The target was the zinc-ribbon domain-containing protein from Eubacteriales.

Target sequence: MALIDDLKKATKNIAQKTGELVEISKLNLSISQEKDKVEKLYAEIGKAVYEQYKAGNDVGFSDKCAAIAEIENKIEELQQKIRELRNVKKCPSCGAEVEADTVYCPKCGTKQ

Starting binder sequence: SASLAETMEYNRQLERIQRRLIRINAAVEAGSETPRERRENPRRHRRLLREVEELQREFRALQ

Computed backbone of the complex, before any changes:
């Protein structure tokens, strides 16, 4: 019957979206965990600066800043995987999220 | 028939899984605002990951 056929077709789309949502949820949790690592390092930098201030020393932060940069790169990689699952991209001109097949950005008008 | 009723029940179960995943994602994206909340993040993340894994198992059982 046409009603059951329509329902079965919609069901396949819902099942596919459910699987994608599971993967997005796992990636979002991983991103949140990486952000927690960055916040912990910010606290460690602050503590190290304060300890050196008490000692009267000029301080460098290069090792911890390098560690932060690596974690932020990992976060961007995970966010790109989410964009791929959602079939979206970032507009190179304004940074707006647009559908992957967008020709002109609806926000700034730049050709994609 | 049983085919229609079975399909409707399957859809209902998929939508329940989606609603729970959407709530989990919203909770993760809201994040933590206070130092106390941030200290609880590892426990919160473990709980939420267990929920996602449970929902993944439920989804696989429906396939």
């Amino acid at each position: 019957m046409a009603l059951i056929d329509d329902l079965k077709k919609a069901t396949k789309n819902i099942a596919q979206k459910t699987g994608e949502l599971v993967e997005i949820s796992k990636l979002n949790l991983s991103i949140s965990q990486e952000k927690d690592k960055v916040e912990k390092l910010y606290a460690e930098i602050g503590k190290a600066v304060y300890e050196q201030y008490k000692a009267g020393n000029d301080v460098g932060f290069s090792d911890k800043c390098a560690a932060i940069a690596e974690i932020e790169n990992k976060i961007e990689e995970l966010q790109q995987k989410i964009r791929e699952l959602r079939n979206v991209k970032k507009c190179p001109s304004c940074g707006a999220e647009v559908e992957a097949d967008t020709v002109y950005c609806p926000k700034c008008g730049t050709k994609q | 028939s049983a085919s229609l009723a079975e399909t409707m029940e399957y859809n209902r179960q998929l939508e329940r899984i989606q609603r729970r995943l959407i709530r989990i994602n919203a909770a993760v994206e809201a994040g933590s605002e206070t130092p106390r909340e941030r200290r609880e993040n590892p426990r919160r993340h473990r709980r939420l990951l267990r929920e996602v894994e449970e929902l993944q198992r439920e989804f696989r059982a429906l396939q």

Every structure and every statement about binding below came from computation rather than from experiment.

The first design, N25Y + N41K, ranked far worse than the starting binder. In that parent, N25 on helix 1 hydrogen-bonded to target S25 and N28, and N41 on helix 2 to target D36. The new binder could not be placed reliably, so neither swap could be singled out.

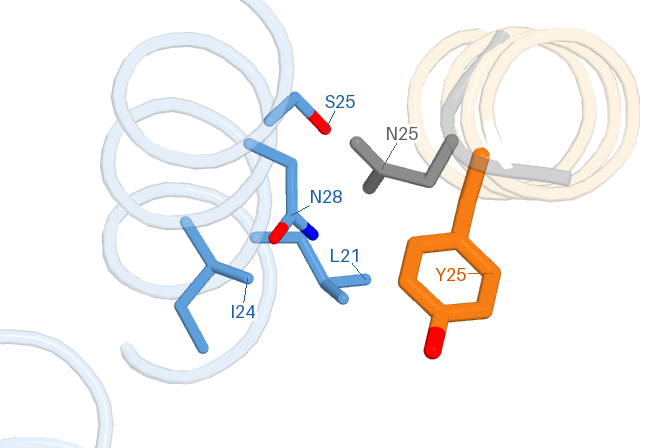
N25Y is shown near target L21, I24, S25 and N28, with the old side chain gray, the new one orange and target residues blue. These views use one predicted model apiece and draw its polar contacts as dashes; some don't hold up in repeat predictions, and the text doesn't count them.

L48M, on helix 2, left predicted binding about the same. Methionine lay against target L29 as leucine had, suggesting that either hydrophobic side chain could serve. The parent was retained.

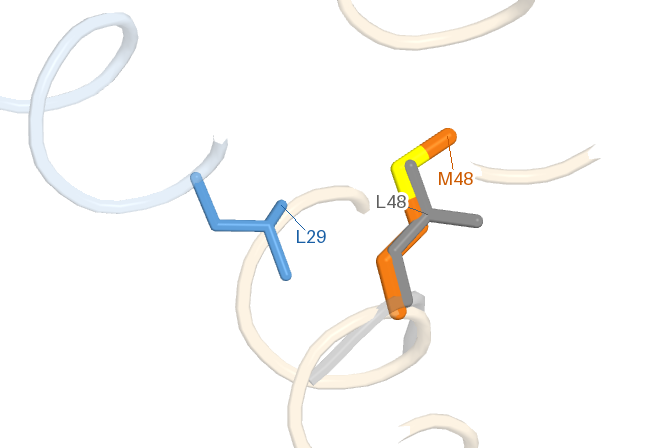
L48M is shown beside target L29.

Y10R + H45T was predicted to weaken binding. On helix 1, arginine kept the tyrosine's contact with target T11. On helix 2, threonine preserved the histidine's hydrogen bond to target S32 but no longer lay against S32 and Q33. Lost packing may have mattered, although the swaps were not separated.

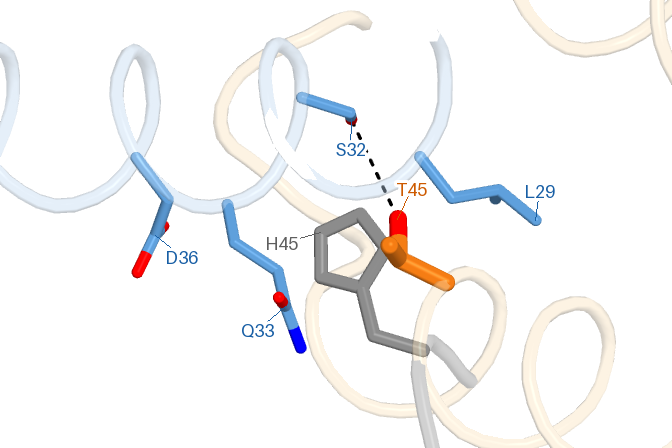
H45T is shown with target L29, S32, Q33 and D36.

N25R + H45N also ranked worse. The binder adopted a different pose, with R25 against target T11 and A15 and N45 against target L3. The parent's hydrogen bonds to target S25, N28 and S32 from these positions were gone, so the pair apparently disfavored the original arrangement.

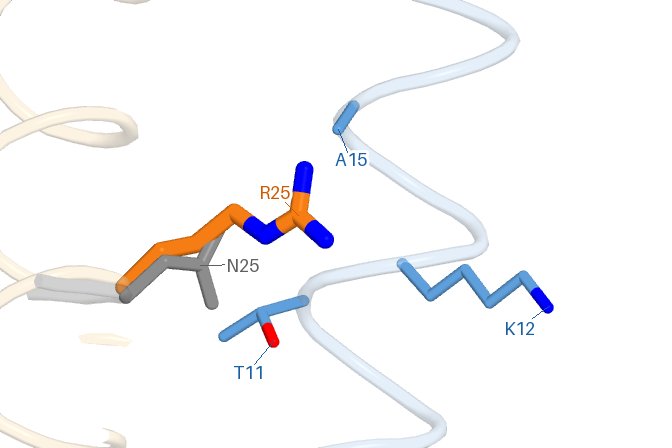
N25R is shown near target T11, K12 and A15, with the old binder laid onto the new pose.

F59L brought a large predicted loss. Near the end of helix 2, the phenylalanine had covered target A15, T18 and G19, whereas the leucine design had no dependable placement. A broad ring may have suited the shallow surface left by alanine and glycine.

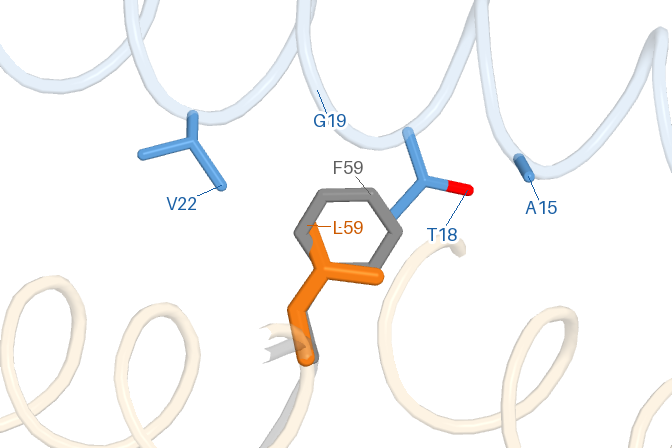
F59L is shown with target A15, T18, G19 and V22.

N11A was predicted to strengthen binding and became the parent. The asparagine on helix 1 had hydrogen-bonded to target T11, while alanine only grazed T11 and I14. The pose shifted, bringing binder L4 and M8 against target L7 and binder T7 against target T11, while binder I17 and L21 lost contacts. A small, helix-favoring residue plausibly let the helix settle in a way that outweighed the lost bond.

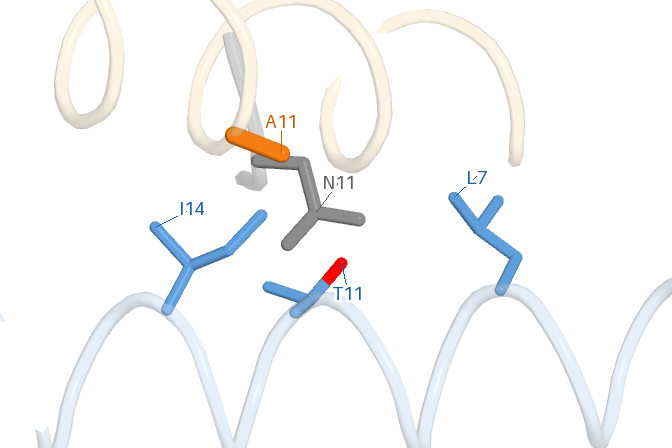
N11A is shown with target L7, T11 and I14.

M8S + L14F, both on helix 1, was inferior by the score. Serine scarcely reached target L7, where methionine had rested. Phenylalanine extended the leucine's contacts with target I14 and A15 to T11 and T18, but the pose moved and binder L4 and T7 lost contacts.

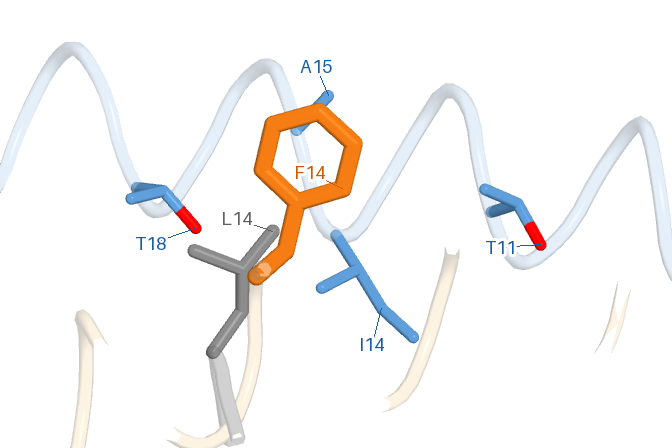
L14F is shown among target T11, I14, A15 and T18.

L14F alone ranked worse than the parent as well. The ring touched target I14, A15 and T18, while binder Y10 left target T11 and binder Q18 left target K17. In both phenylalanine designs, extra bulk seemed to come at the expense of other helix 1 contacts.

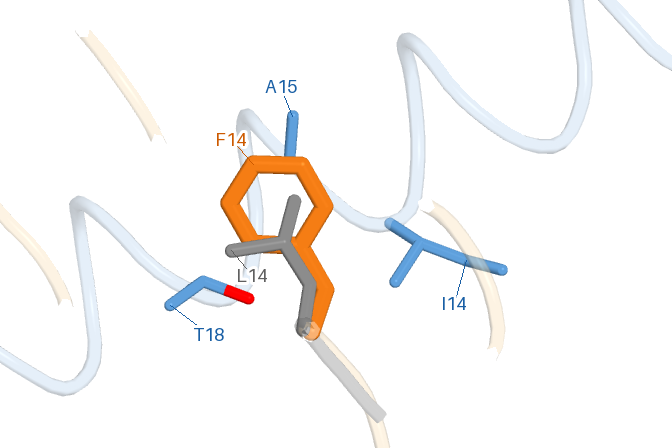
L14F is shown with target I14, A15 and T18.

Q18E produced a predicted loss. The glutamine on helix 1 had hydrogen-bonded to target T18 and the backbone of I14, and lain against K17, T18 and L21. Glutamate kept the T18 bond and L21 contact but lost the backbone bond. A carboxylate cannot donate hydrogen to a backbone carbonyl as an amide can, which probably contributed.

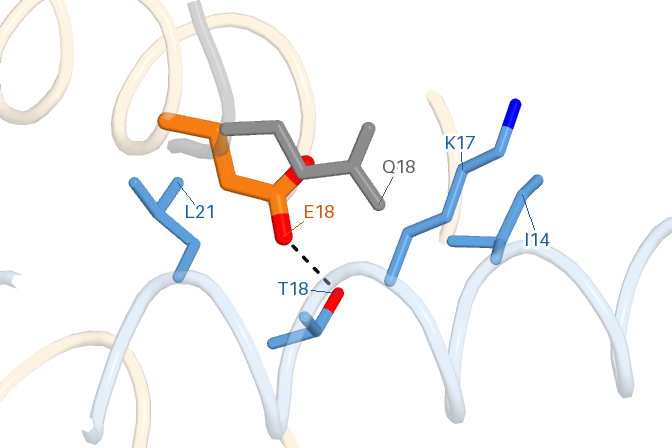
Q18E is shown with target I14, K17, T18 and L21.

With L21Q + E29K, both on helix 1, the binder ranked far worse. E29 had formed a salt bridge with target R86, hydrogen-bonded to N28 and touched I82. Lysine instead put a positive charge near R86, and the pose shifted. Position 21 met the target only lightly before and after, making charge reversal the likelier, though unisolated, cause.

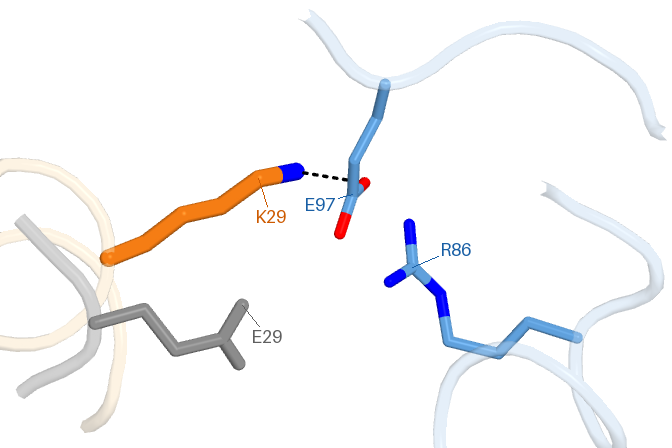
E29K is shown near target R86 and E97, with the old binder laid onto the new pose.

L21H + E29Y was predicted to weaken binding greatly. Histidine made firmer contact than leucine, against target L21 and I24. Tyrosine rested on target I82 and R86 but supplied neither the salt bridge nor the N28 hydrogen bond. Both designs thus pointed to a need for glutamate, although both had also replaced binder L21.

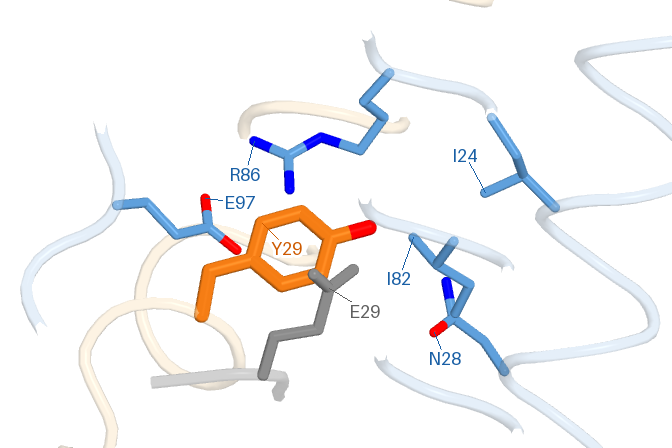
E29Y is shown with target I24, N28, I82, R86 and E97, with the old binder laid onto the new pose.

I22L + N25S ranked worse. On helix 1, leucine preserved the isoleucine's contact with target L21. Serine kept the bond to target N28 but lost the asparagine's bond to S25 and its contacts with I24 and S25, perhaps because it was too short.

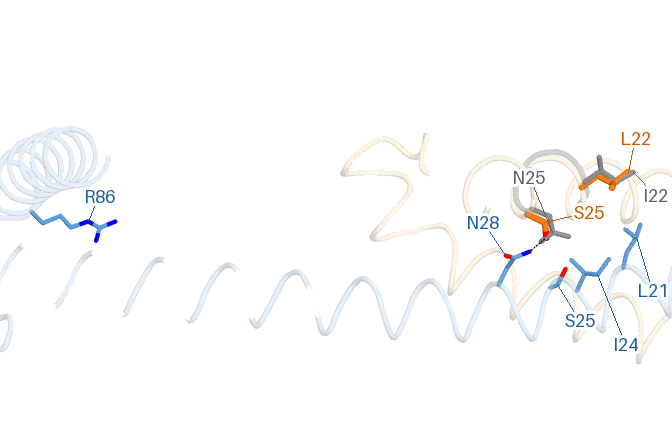
N25S and I22L are shown with target L21, I24, S25, N28 and R86.

Y10S + N25S was far inferior by the score. The pose shifted, and the serines at 10 and 25 only brushed target T11 and N28, respectively. Shortening both side chains may have removed support at separate points along helix 1.

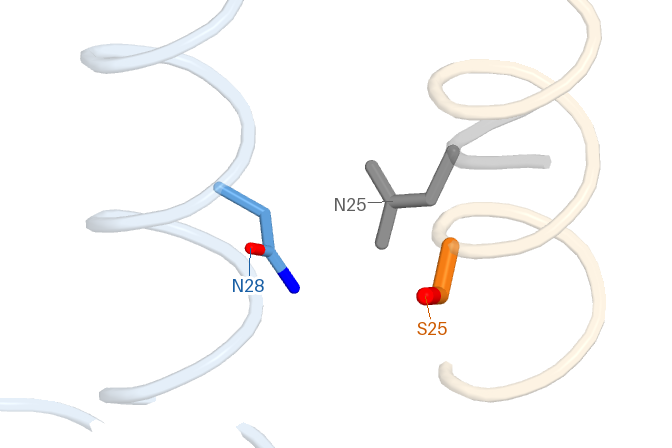
N25S is shown near target N28, with the old binder laid onto the new pose.

N25E gave a large predicted loss, and the binder's placement became uncertain. This swap isolated the position that had bonded to target S25 and N28. Together with the tyrosine, arginine and serine designs, it suggested that the site favored asparagine's particular length and neutral amide.

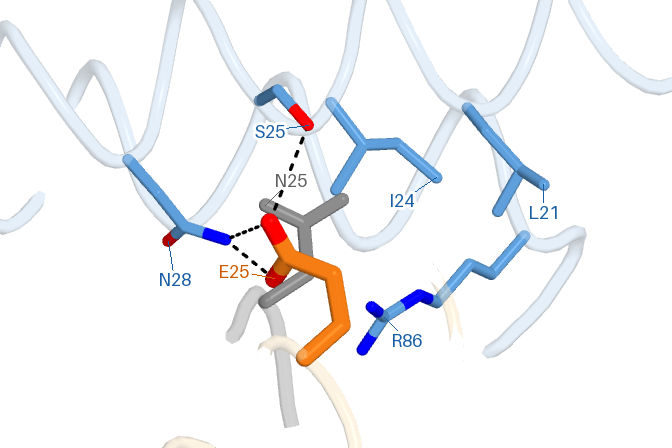
N25E is shown with target L21, I24, S25, N28 and R86.

P42Q + H45T, both on helix 2, yielded a predicted gain and was carried forward as the parent. Proline had only skimmed target L29 and S32, whereas glutamine lay against both and hydrogen-bonded to D36. Threonine largely gave up the histidine's contacts with target S25 and L29, and binder R38 gained one with target S32. Removing a proline or making room at 45 might also have helped, but H45T had earlier ranked worse alongside Y10R, and neither swap could take sole credit.

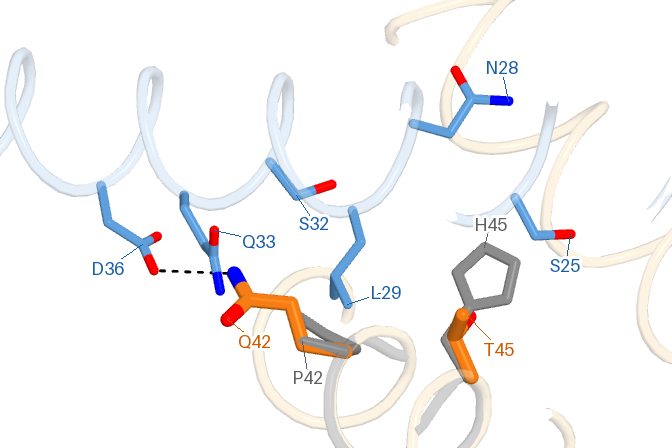
P42Q and H45T are shown with target S25, N28, L29, S32, Q33 and D36.

M8R + E15M made no clear difference to the ranking, and the parent stayed. On helix 1, arginine loosened the contact with target L7, methionine met target I14 as glutamate had, and binder L4 gained target I4. These small changes may have offset each other.

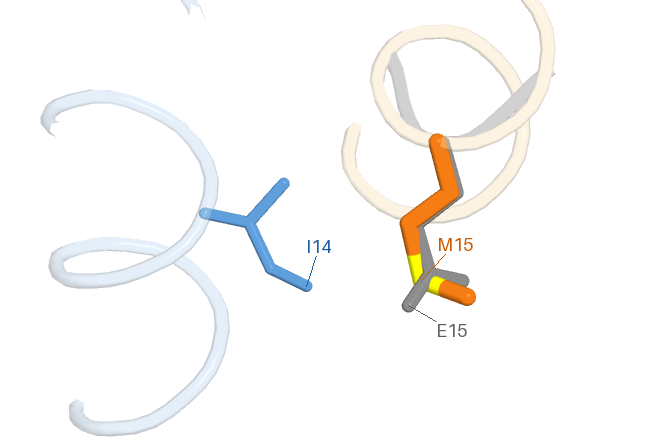
E15M is shown beside target I14.

Predicted binding was essentially unchanged by M8F + L49I, which was not adopted. Phenylalanine maintained the contact with target L7, and isoleucine on helix 2 added target K26 to the existing V22 contact. Both sites appeared to tolerate another hydrophobic shape.

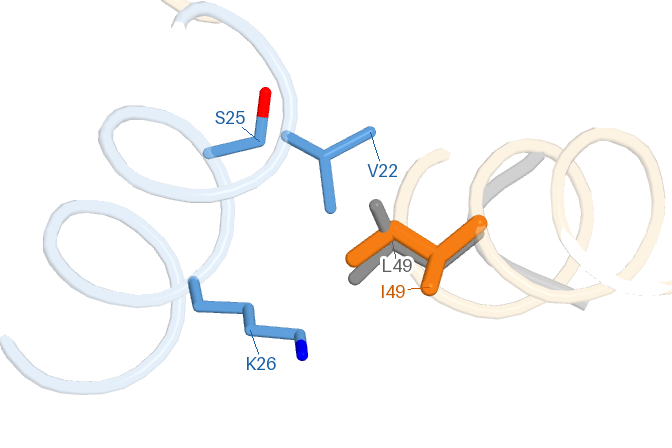
L49I is shown with target V22, S25 and K26.

Q42A ranked about level with the parent, which was kept. Alanine lost the bond to target D36 and the S32 contact and hardly reached L29, although binder T45 now met L29. The glutamine's contacts therefore seemed dispensable, and were unlikely to explain the earlier predicted gain by themselves.

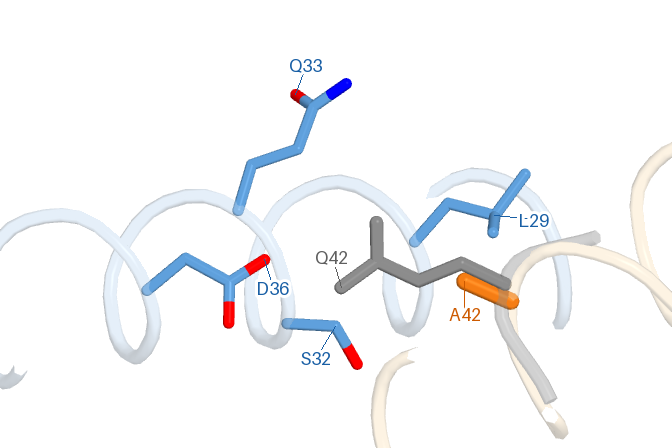
Q42A is shown with target L29, S32, Q33 and D36.

R38A + Q42L was predicted to weaken binding. The arginine on helix 2 had formed salt bridges with target D36 and E39 and touched S32 and K35, whereas alanine held no lasting contact. Leucine kept target L29 but lost S32 and D36. Since alanine had been tolerated at 42, the missing arginine was the more probable cause, though leucine was not tested alone.

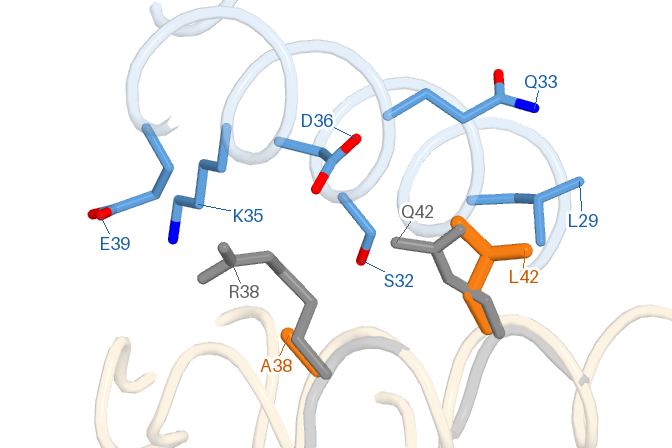
Q42L and R38A are shown with target L29, S32, Q33, K35, D36 and E39.

The best design overall carried N11A + P42Q + H45T. It ranked far better than the starting binder, and its interface was predicted with confidence.

Final binder sequence: SASLAETMEYARQLERIQRRLIRINAAVEAGSETPRERRENQRRTRRLLREVEELQREFRALQ

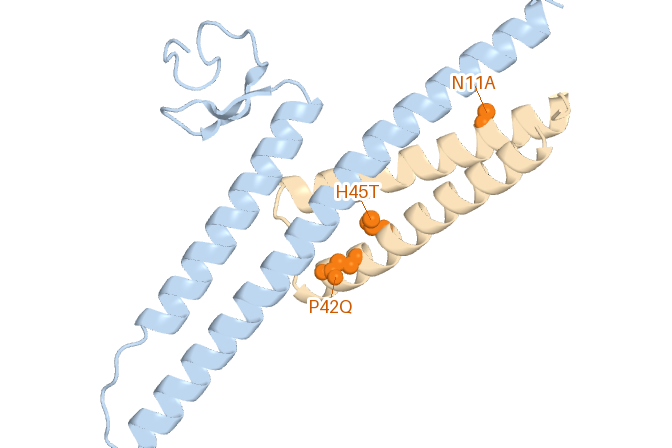
The final complex is shown with the target pale blue, the binder pale orange and the side chains that differ from the start as orange spheres.

Against this helical target surface, the predictions favored a close fit along binder helix 1: a small residue at 11 facing target T11, leucine rather than phenylalanine at 14 against target I14 and A15, glutamine at 18 bonding to target T18 and the I14 backbone, and asparagine at 25 bonding to target S25 and N28. Paired swaps gave more tentative support to tyrosine at 10, to glutamate at 29 opposite target R86, and to arginine at 38 opposite target D36 and E39. On helix 2, the predictions favored glutamine or alanine at 42 together with threonine at 45, and phenylalanine at 59, although that ring was judged only in the starting binder and made no steady contact in the final model. Binder positions 8, 15, 48 and 49 appeared more permissive. The changes to avoid were extra bulk at 14, an acid at 18, any tested replacement at 25, leucine at 59 and, probably, removal of the complementary charges at 29 and 38.